Interviewer: The target is a DUF488 domain-containing protein, with this sequence: MFKIKRVYDTPSKDDGFRVLVDRIWPRGLSKETARIDLWLREIAPSAGLRKWFGHDPAKWPTFKTRYEKELDSKSALIEELLTLEKNYGIVTLVYGARDTEHNNAVVLKEYLETRKKGRSLNNCSSH

The starting design is a 63-residue minibinder: SEEKALKEALSAFLRAMMLVVAELRRRVRRNKGSKGAKRKLKLLAKIDKRIDKASDIVDEFFQ

Folding the sequences together gives this model.
Amino acid sequence: MFKIKRVYDTPSKDDGFRVLVDRIWPRGLSKETARIDLWLREIAPSAGLRKWFGHDPAKWPTFKTRYEKELDSKSALIEELLTLEKNYGIVTLVYGARDTEHNNAVVLKEYLETRKKGRSLNNCSSH
Amino acid sequence: SEEKALKEALSAFLRAMMLVVAELRRRVRRNKGSKGAKRKLKLLAKIDKRIDKASDIVDEFFQ
Repeated sequence: MFKIKRVYDTPSKDDGFRVLVDRIWPRGLSKETARIDLWLREIAPSAGLRKWFGHDPAKWPTFKTRYEKELDSKSALIEELLTLEKNYGIVTLVYGARDTEHNNAVVLKEYLETRKKGRSLNNCSSH
Repeated sequence: SEEKALKEALSAFLRAMMLVVAELRRRVRRNKGSKGAKRKLKLLAKIDKRIDKASDIVDEFFQ
């Protein structure tokens, strides 16, 4: 199971394995305080895409499409996250953004669920 | 390119180290009452910090 949670929200044992998916470390938090198990900065949107998006909701559909395209080139990282989910049962994708609906973790969670379903259906889409 | 493949290999090695540290940290946390648990957590944090620094250096080298 994949979950998403803002890094500033209180950690819970129900969060399972906690993965920070941002490029920039959150201000005012240590890994111990935030209970981050893995900082996977390489899965985060590129700096150019992040700067272009600038938290503008009008750009959300384009941001989602462009980030999904970036993830298409990161299959090794996607497989590592799927393996973590298999091993730990629950993986929580942790993010810093204030917008809980329009952020990189939302896109990544949807991408992972699609890949998990595609593996189950034995869909051989090329990557 | 050959350069991109080398960067990916270094990054993958560093990630593997982070995953081992993460598992060790979780095991120590499950046994917080054990002797030296606080010391072990501090040592793991030191390893983690050096892995993060190495990741920054790899990114800079291949910039």

How does it sit?

Designer: All structures and outcomes here are computed, with no binding measurements behind them. The binder's first helix lays Met18, Leu19 and Ala22 against a patch including target Phe17, Leu38 and Leu84. Binder Arg15 forms salt bridges with target Glu42 and Glu80, while Glu23 and Arg26 reach target Tyr88. Aspartates on the second helix pair with target Lys31 and Arg41.

Interviewer: What happens with arginine 15 to tyrosine and serine 55 to tryptophan in the binder?

Designer: Predicted affinity is much lower. The variant finds no reliable placement, so its contacts are unknown. Tyrosine cannot replace Arg15's salt bridges, and tryptophan adds bulk near target Arg41; either could be responsible.

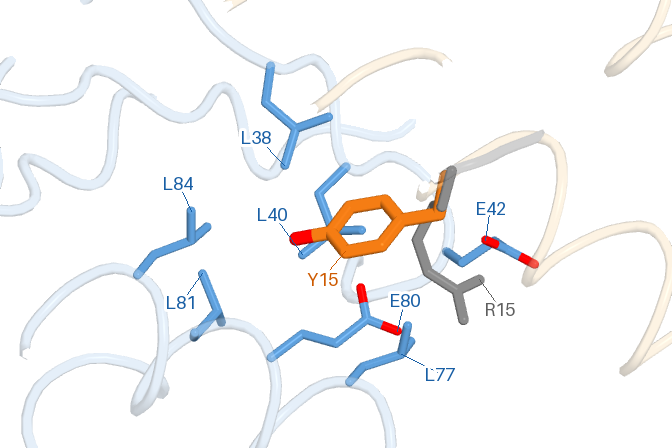
Arginine 15 to tyrosine, overlaid on the earlier pose near target Leu40, Glu42, Leu77 and Glu80, with the old side chain gray, the new orange and target residues blue. The close-ups each come from a single predicted structure, whose polar contacts are dashed; the text goes by what most predictions agree on, which may be fewer bonds.

Interviewer: And aspartate 52 to leucine?

Designer: It is predicted to be harmless, without being a gain. Salt bridges to target Lys31 and Arg41 give way to packing against Lys31 and Trp39, which may compensate. The starting design stays.

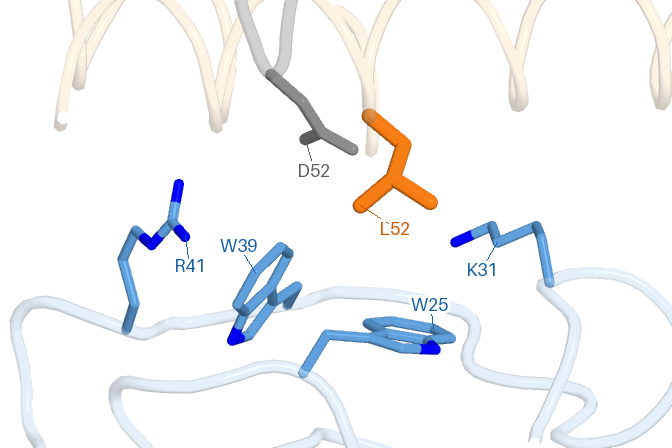
Aspartate 52 to leucine, with target Lys31, Trp39 and Arg41.

Interviewer: What about arginine 27 to proline?

Designer: This variant is predicted to bind better and becomes the best design so far. Neither residue keeps a contact with the target. Proline tends to bend helices, so it may reposition its neighbours: binder Leu19 moves from target Leu84 to Phe17, and Glu23 now packs against target Tyr88.

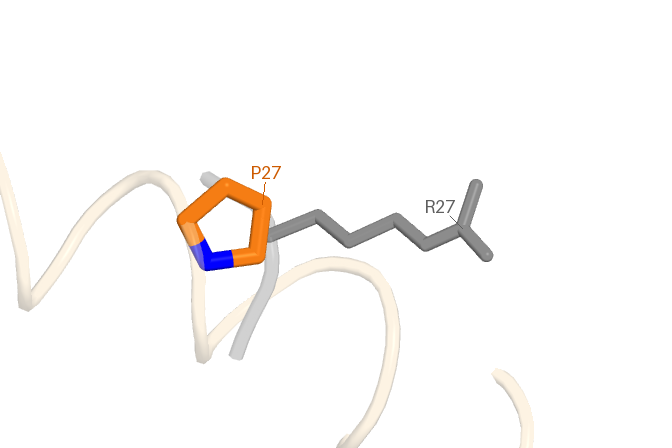
Arginine 27 to proline, with no target residue close enough to draw.

Interviewer: Serine 11 to tyrosine, with arginine 26 to histidine?

Designer: The pair is predicted to be harmful. Position 11 trades a hydrogen bond to target Glu42 for packing. His26 still meets target Tyr88, but binder Glu23 stops packing there. The two mutations' effects cannot be separated.

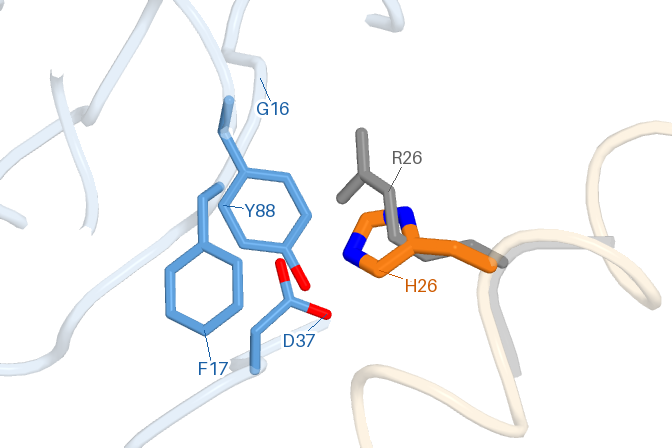
Arginine 26 to histidine, with target Phe17, Asp37 and Tyr88.

Interviewer: How does lysine 32 to aspartate fare?

Designer: Predicted affinity is about unchanged, so it is not kept. The lysine sits in the binder's loop near the like-charged target Arg35. Aspartate removes that repulsion but forms no lasting contact.

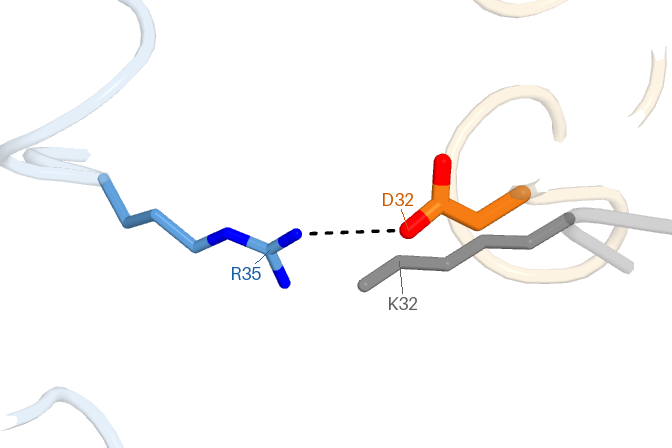
Lysine 32 to aspartate, beside target Arg35.

Interviewer: Glutamate 23 to valine, with arginine 29 to isoleucine?

Designer: That variant is predicted to bind far worse. Val23 only grazes target Tyr88, which the glutamate hydrogen-bonded. Ile29 gives up packing on target Arg35 and a salt bridge to target Asp37, and binder Arg25 loses its bridge to Asp37 too. These polar losses may add up.

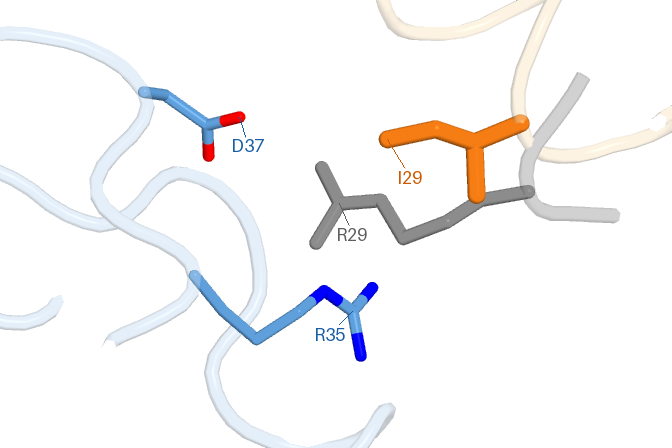
Arginine 29 to isoleucine, with target Arg35 and Asp37.

Interviewer: And glutamate 23 to phenylalanine alone?

Designer: Predicted affinity is lower. The ring cannot replace the hydrogen bond to target Tyr88 and hardly reaches it. Binder Arg25 again loses target Asp37, so the cost may extend beyond position 23.

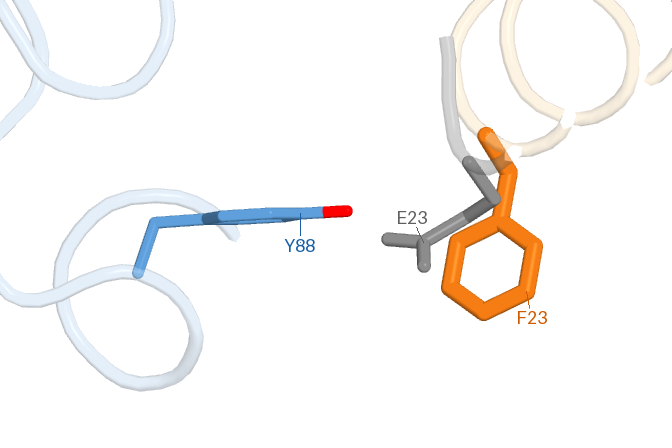
Glutamate 23 to phenylalanine, beside target Tyr88.

Interviewer: What about serine 11 to lysine and lysine 32 to proline?

Designer: Together they are predicted to be helpful, and both carry forward. Lys11 turns a hydrogen bond with target Glu42 into a salt bridge with packing, despite the positive target Arg41 nearby. Pro32 removes the repulsion with target Arg35. Aspartate did that without benefit, so the new bridge or a stiffer loop seems the likelier explanation.

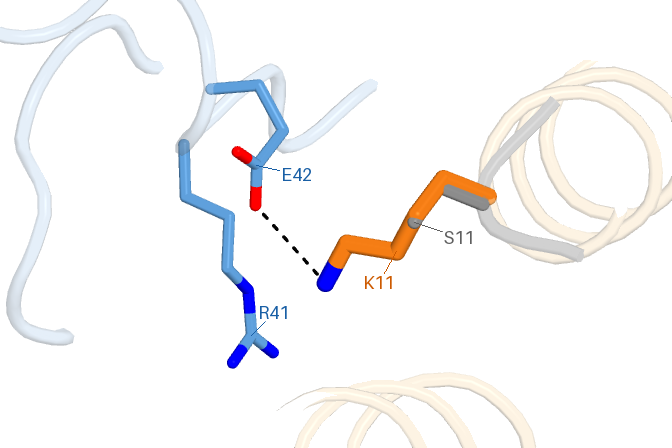
Serine 11 to lysine, with target Arg41 and Glu42.

Interviewer: Take arginine 15 to serine, glutamate 23 to aspartate, arginine 25 to threonine and arginine 29 to histidine.

Designer: Predicted affinity falls sharply, and no dependable pose emerges. Arg15 and Arg25 had bridged to target Glu80 and Asp37, while Glu23 and Arg29 met target Tyr88 and Arg35. Shortening all four side chains plausibly removes too many anchors.

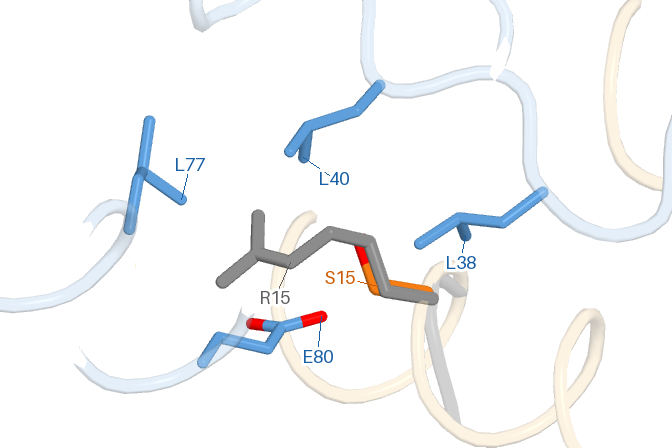
Arginine 15 to serine, overlaid on the earlier pose near target Leu38, Leu40, Leu77 and Glu80.

Interviewer: Lysine 11 to asparagine, glutamate 23 to isoleucine, arginine 29 to asparagine and serine 55 to methionine?

Designer: The set is predicted to be very harmful. Asn11 reduces the salt bridge with target Glu42 to a hydrogen bond, Ile23 loses its grip on target Tyr88, and Asn29 leaves target Arg35. Met55 gains packing against target Arg41 and Glu42, apparently too little to compensate.

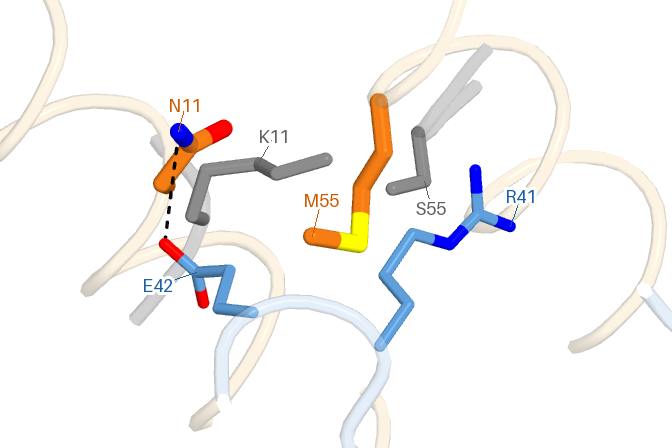
Lysine 11 to asparagine and serine 55 to methionine, with target Arg41 and Glu42.

Interviewer: What does arginine 26 to histidine do by itself?

Designer: The variant is predicted to bind much worse. The shorter side chain loses target Tyr88 and finds no other partner. Binder Glu23 also stops packing on Tyr88, and Ala22 on target Asp37, suggesting this stretch loosens.

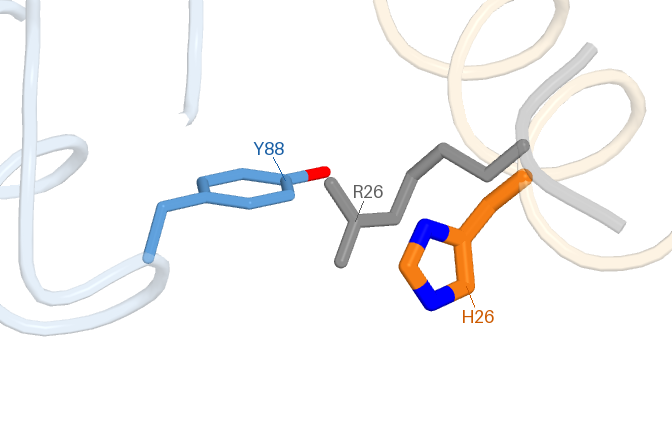
Arginine 26 to histidine, beside target Tyr88.

Interviewer: And arginine 26 to histidine with arginine 29 to asparagine?

Designer: Predicted affinity is higher, making this the best design so far. His26 now packs against target Phe17, Asp37 and Tyr88 and hydrogen-bonds to Asp37. Asn29 keeps the packing on target Arg35 without the repulsion, and hydrogen-bonds to Asp37 and the backbone of target Ile36. Each mutation appeared in poorer variants, so they seem to cooperate, perhaps because two shorter side chains let the helix settle closer.

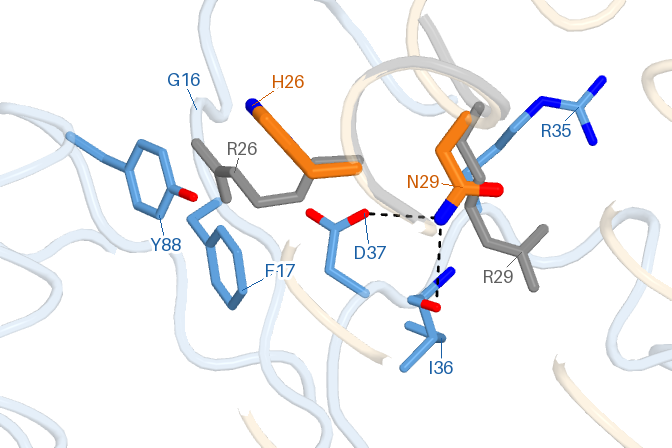
Arginine 26 to histidine and arginine 29 to asparagine, with the old binder overlaid on the new pose near target Phe17, Arg35, Ile36, Asp37 and Tyr88.

Interviewer: How about glutamate 8 to alanine, methionine 18 to arginine, aspartate 52 to glutamate and serine 55 to phenylalanine?

Designer: This variant is predicted to bind better, and all four are kept. Met18 had only brushed target Leu38; Arg18 packs against it and forms a salt bridge with target Glu42. The longer Glu52 keeps the bridge to target Arg41 and adds packing. Ala8 has no lasting contact and Phe55 just skims Glu42. Positions 18 and 52 look the likeliest contributors, though neither is isolated.

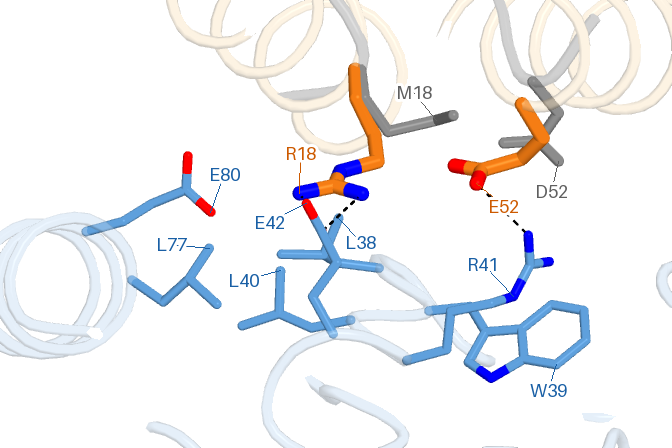
Methionine 18 to arginine and aspartate 52 to glutamate, with target Leu38, Arg41 and Glu42.

Interviewer: Alanine 45 to asparagine?

Designer: It is predicted to be neutral and is left out. Asn45 adds a hydrogen bond to target Glu32, but binder Arg25 loses one to the backbone of target Asp37, possibly an even trade.

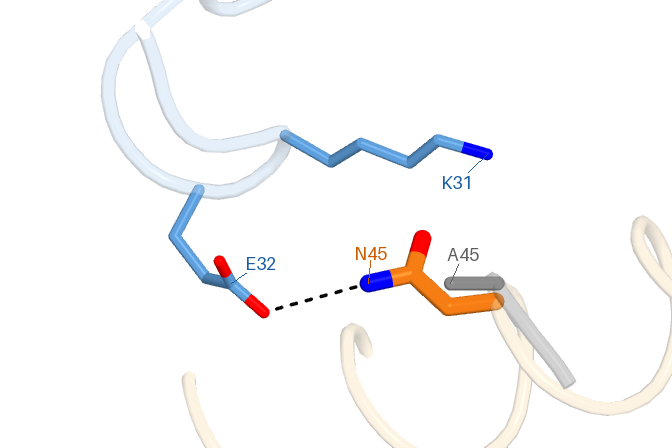
Alanine 45 to asparagine, with target Lys31 and Glu32.

Interviewer: Leucine 19 to phenylalanine, alanine 22 to valine, histidine 26 to phenylalanine and glutamate 52 to aspartate?

Designer: Predicted affinity is far lower, with no trustworthy placement. Leu19 had rested on target Leu84, and Ala22 on target Phe17 and Leu38, where larger residues may not fit. Phe26 cannot replace the hydrogen bond to target Asp37, and Asp52 shortens the reach to target Arg41. Any of these could matter.

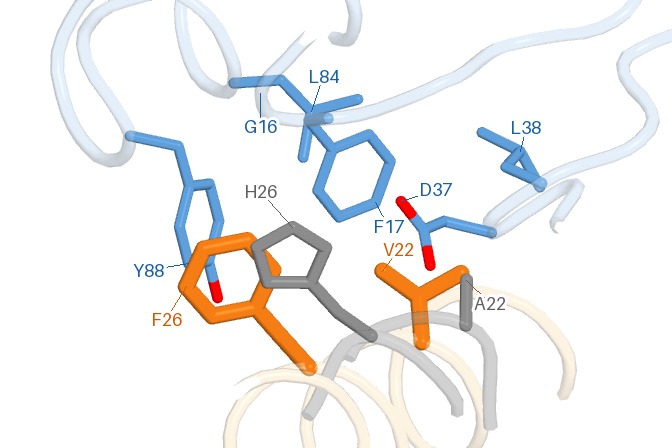
Histidine 26 to phenylalanine and alanine 22 to valine, with target Phe17, Asp37, Leu38 and Tyr88.

Interviewer: Valine 20 to threonine, glutamate 23 to isoleucine, arginine 30 to glutamine and phenylalanine 61 to tyrosine?

Designer: Predicted affinity stays about level, so none is adopted. Positions 20 and 61 hold no target contact before or after. Gln30 keeps the packing on target Lys13 but loses the hydrogen bond to its backbone. Ile23 loses the hydrogen bond to target Tyr88, which seems dispensable here, perhaps because His26 and Asn29 now secure this region.

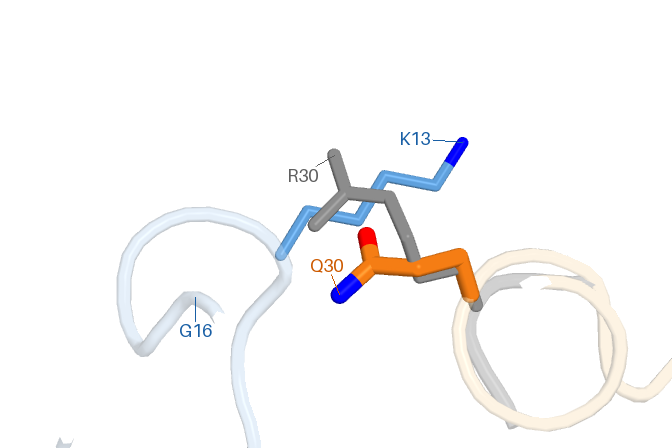
Arginine 30 to glutamine, with target Lys13 and Gly16.

Interviewer: Which design comes out best overall?

Designer: The one that introduced Arg18 and Glu52, predicted to bind far better than the start: SEEKALKAALKAFLRAMRLVVAELRHPVNRNPGSKGAKRKLKLLAKIDKRIEKAFDIVDEFFQ

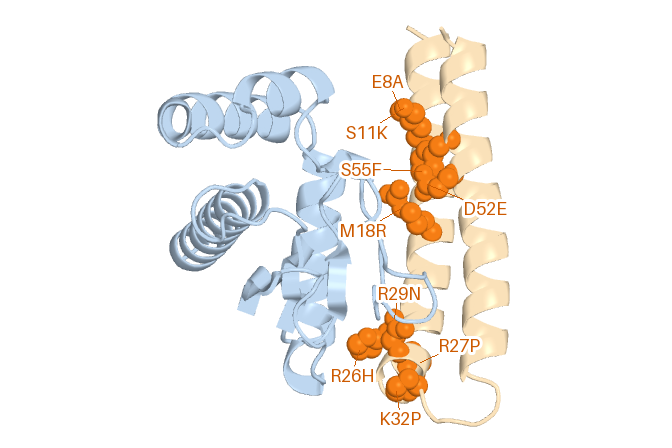
The final complex, target pale blue and binder pale orange, with side chains that differ from the start as orange spheres.

Interviewer: What does this target want from a binder?

Designer: The predictions favor a helix with leucine at 19 and a small residue at 22 against target Leu84, Phe17 and Leu38. Around target Asp37 they favor hydrogen-bond donors: Arg25, with His26 and Asn29 as a pair. Glu23 suits target Tyr88, although the later interface tolerates its loss. On the flank, long charged side chains are favored: Arg18 for target Glu42 and Glu52 for target Arg41. Prolines at 27 and 32 may help through shape.

They argue against histidine at 26 while arginine remains at 29 and, less certainly, against added bulk at 19 and 22 or removing Arg15, since those changes only came alongside others.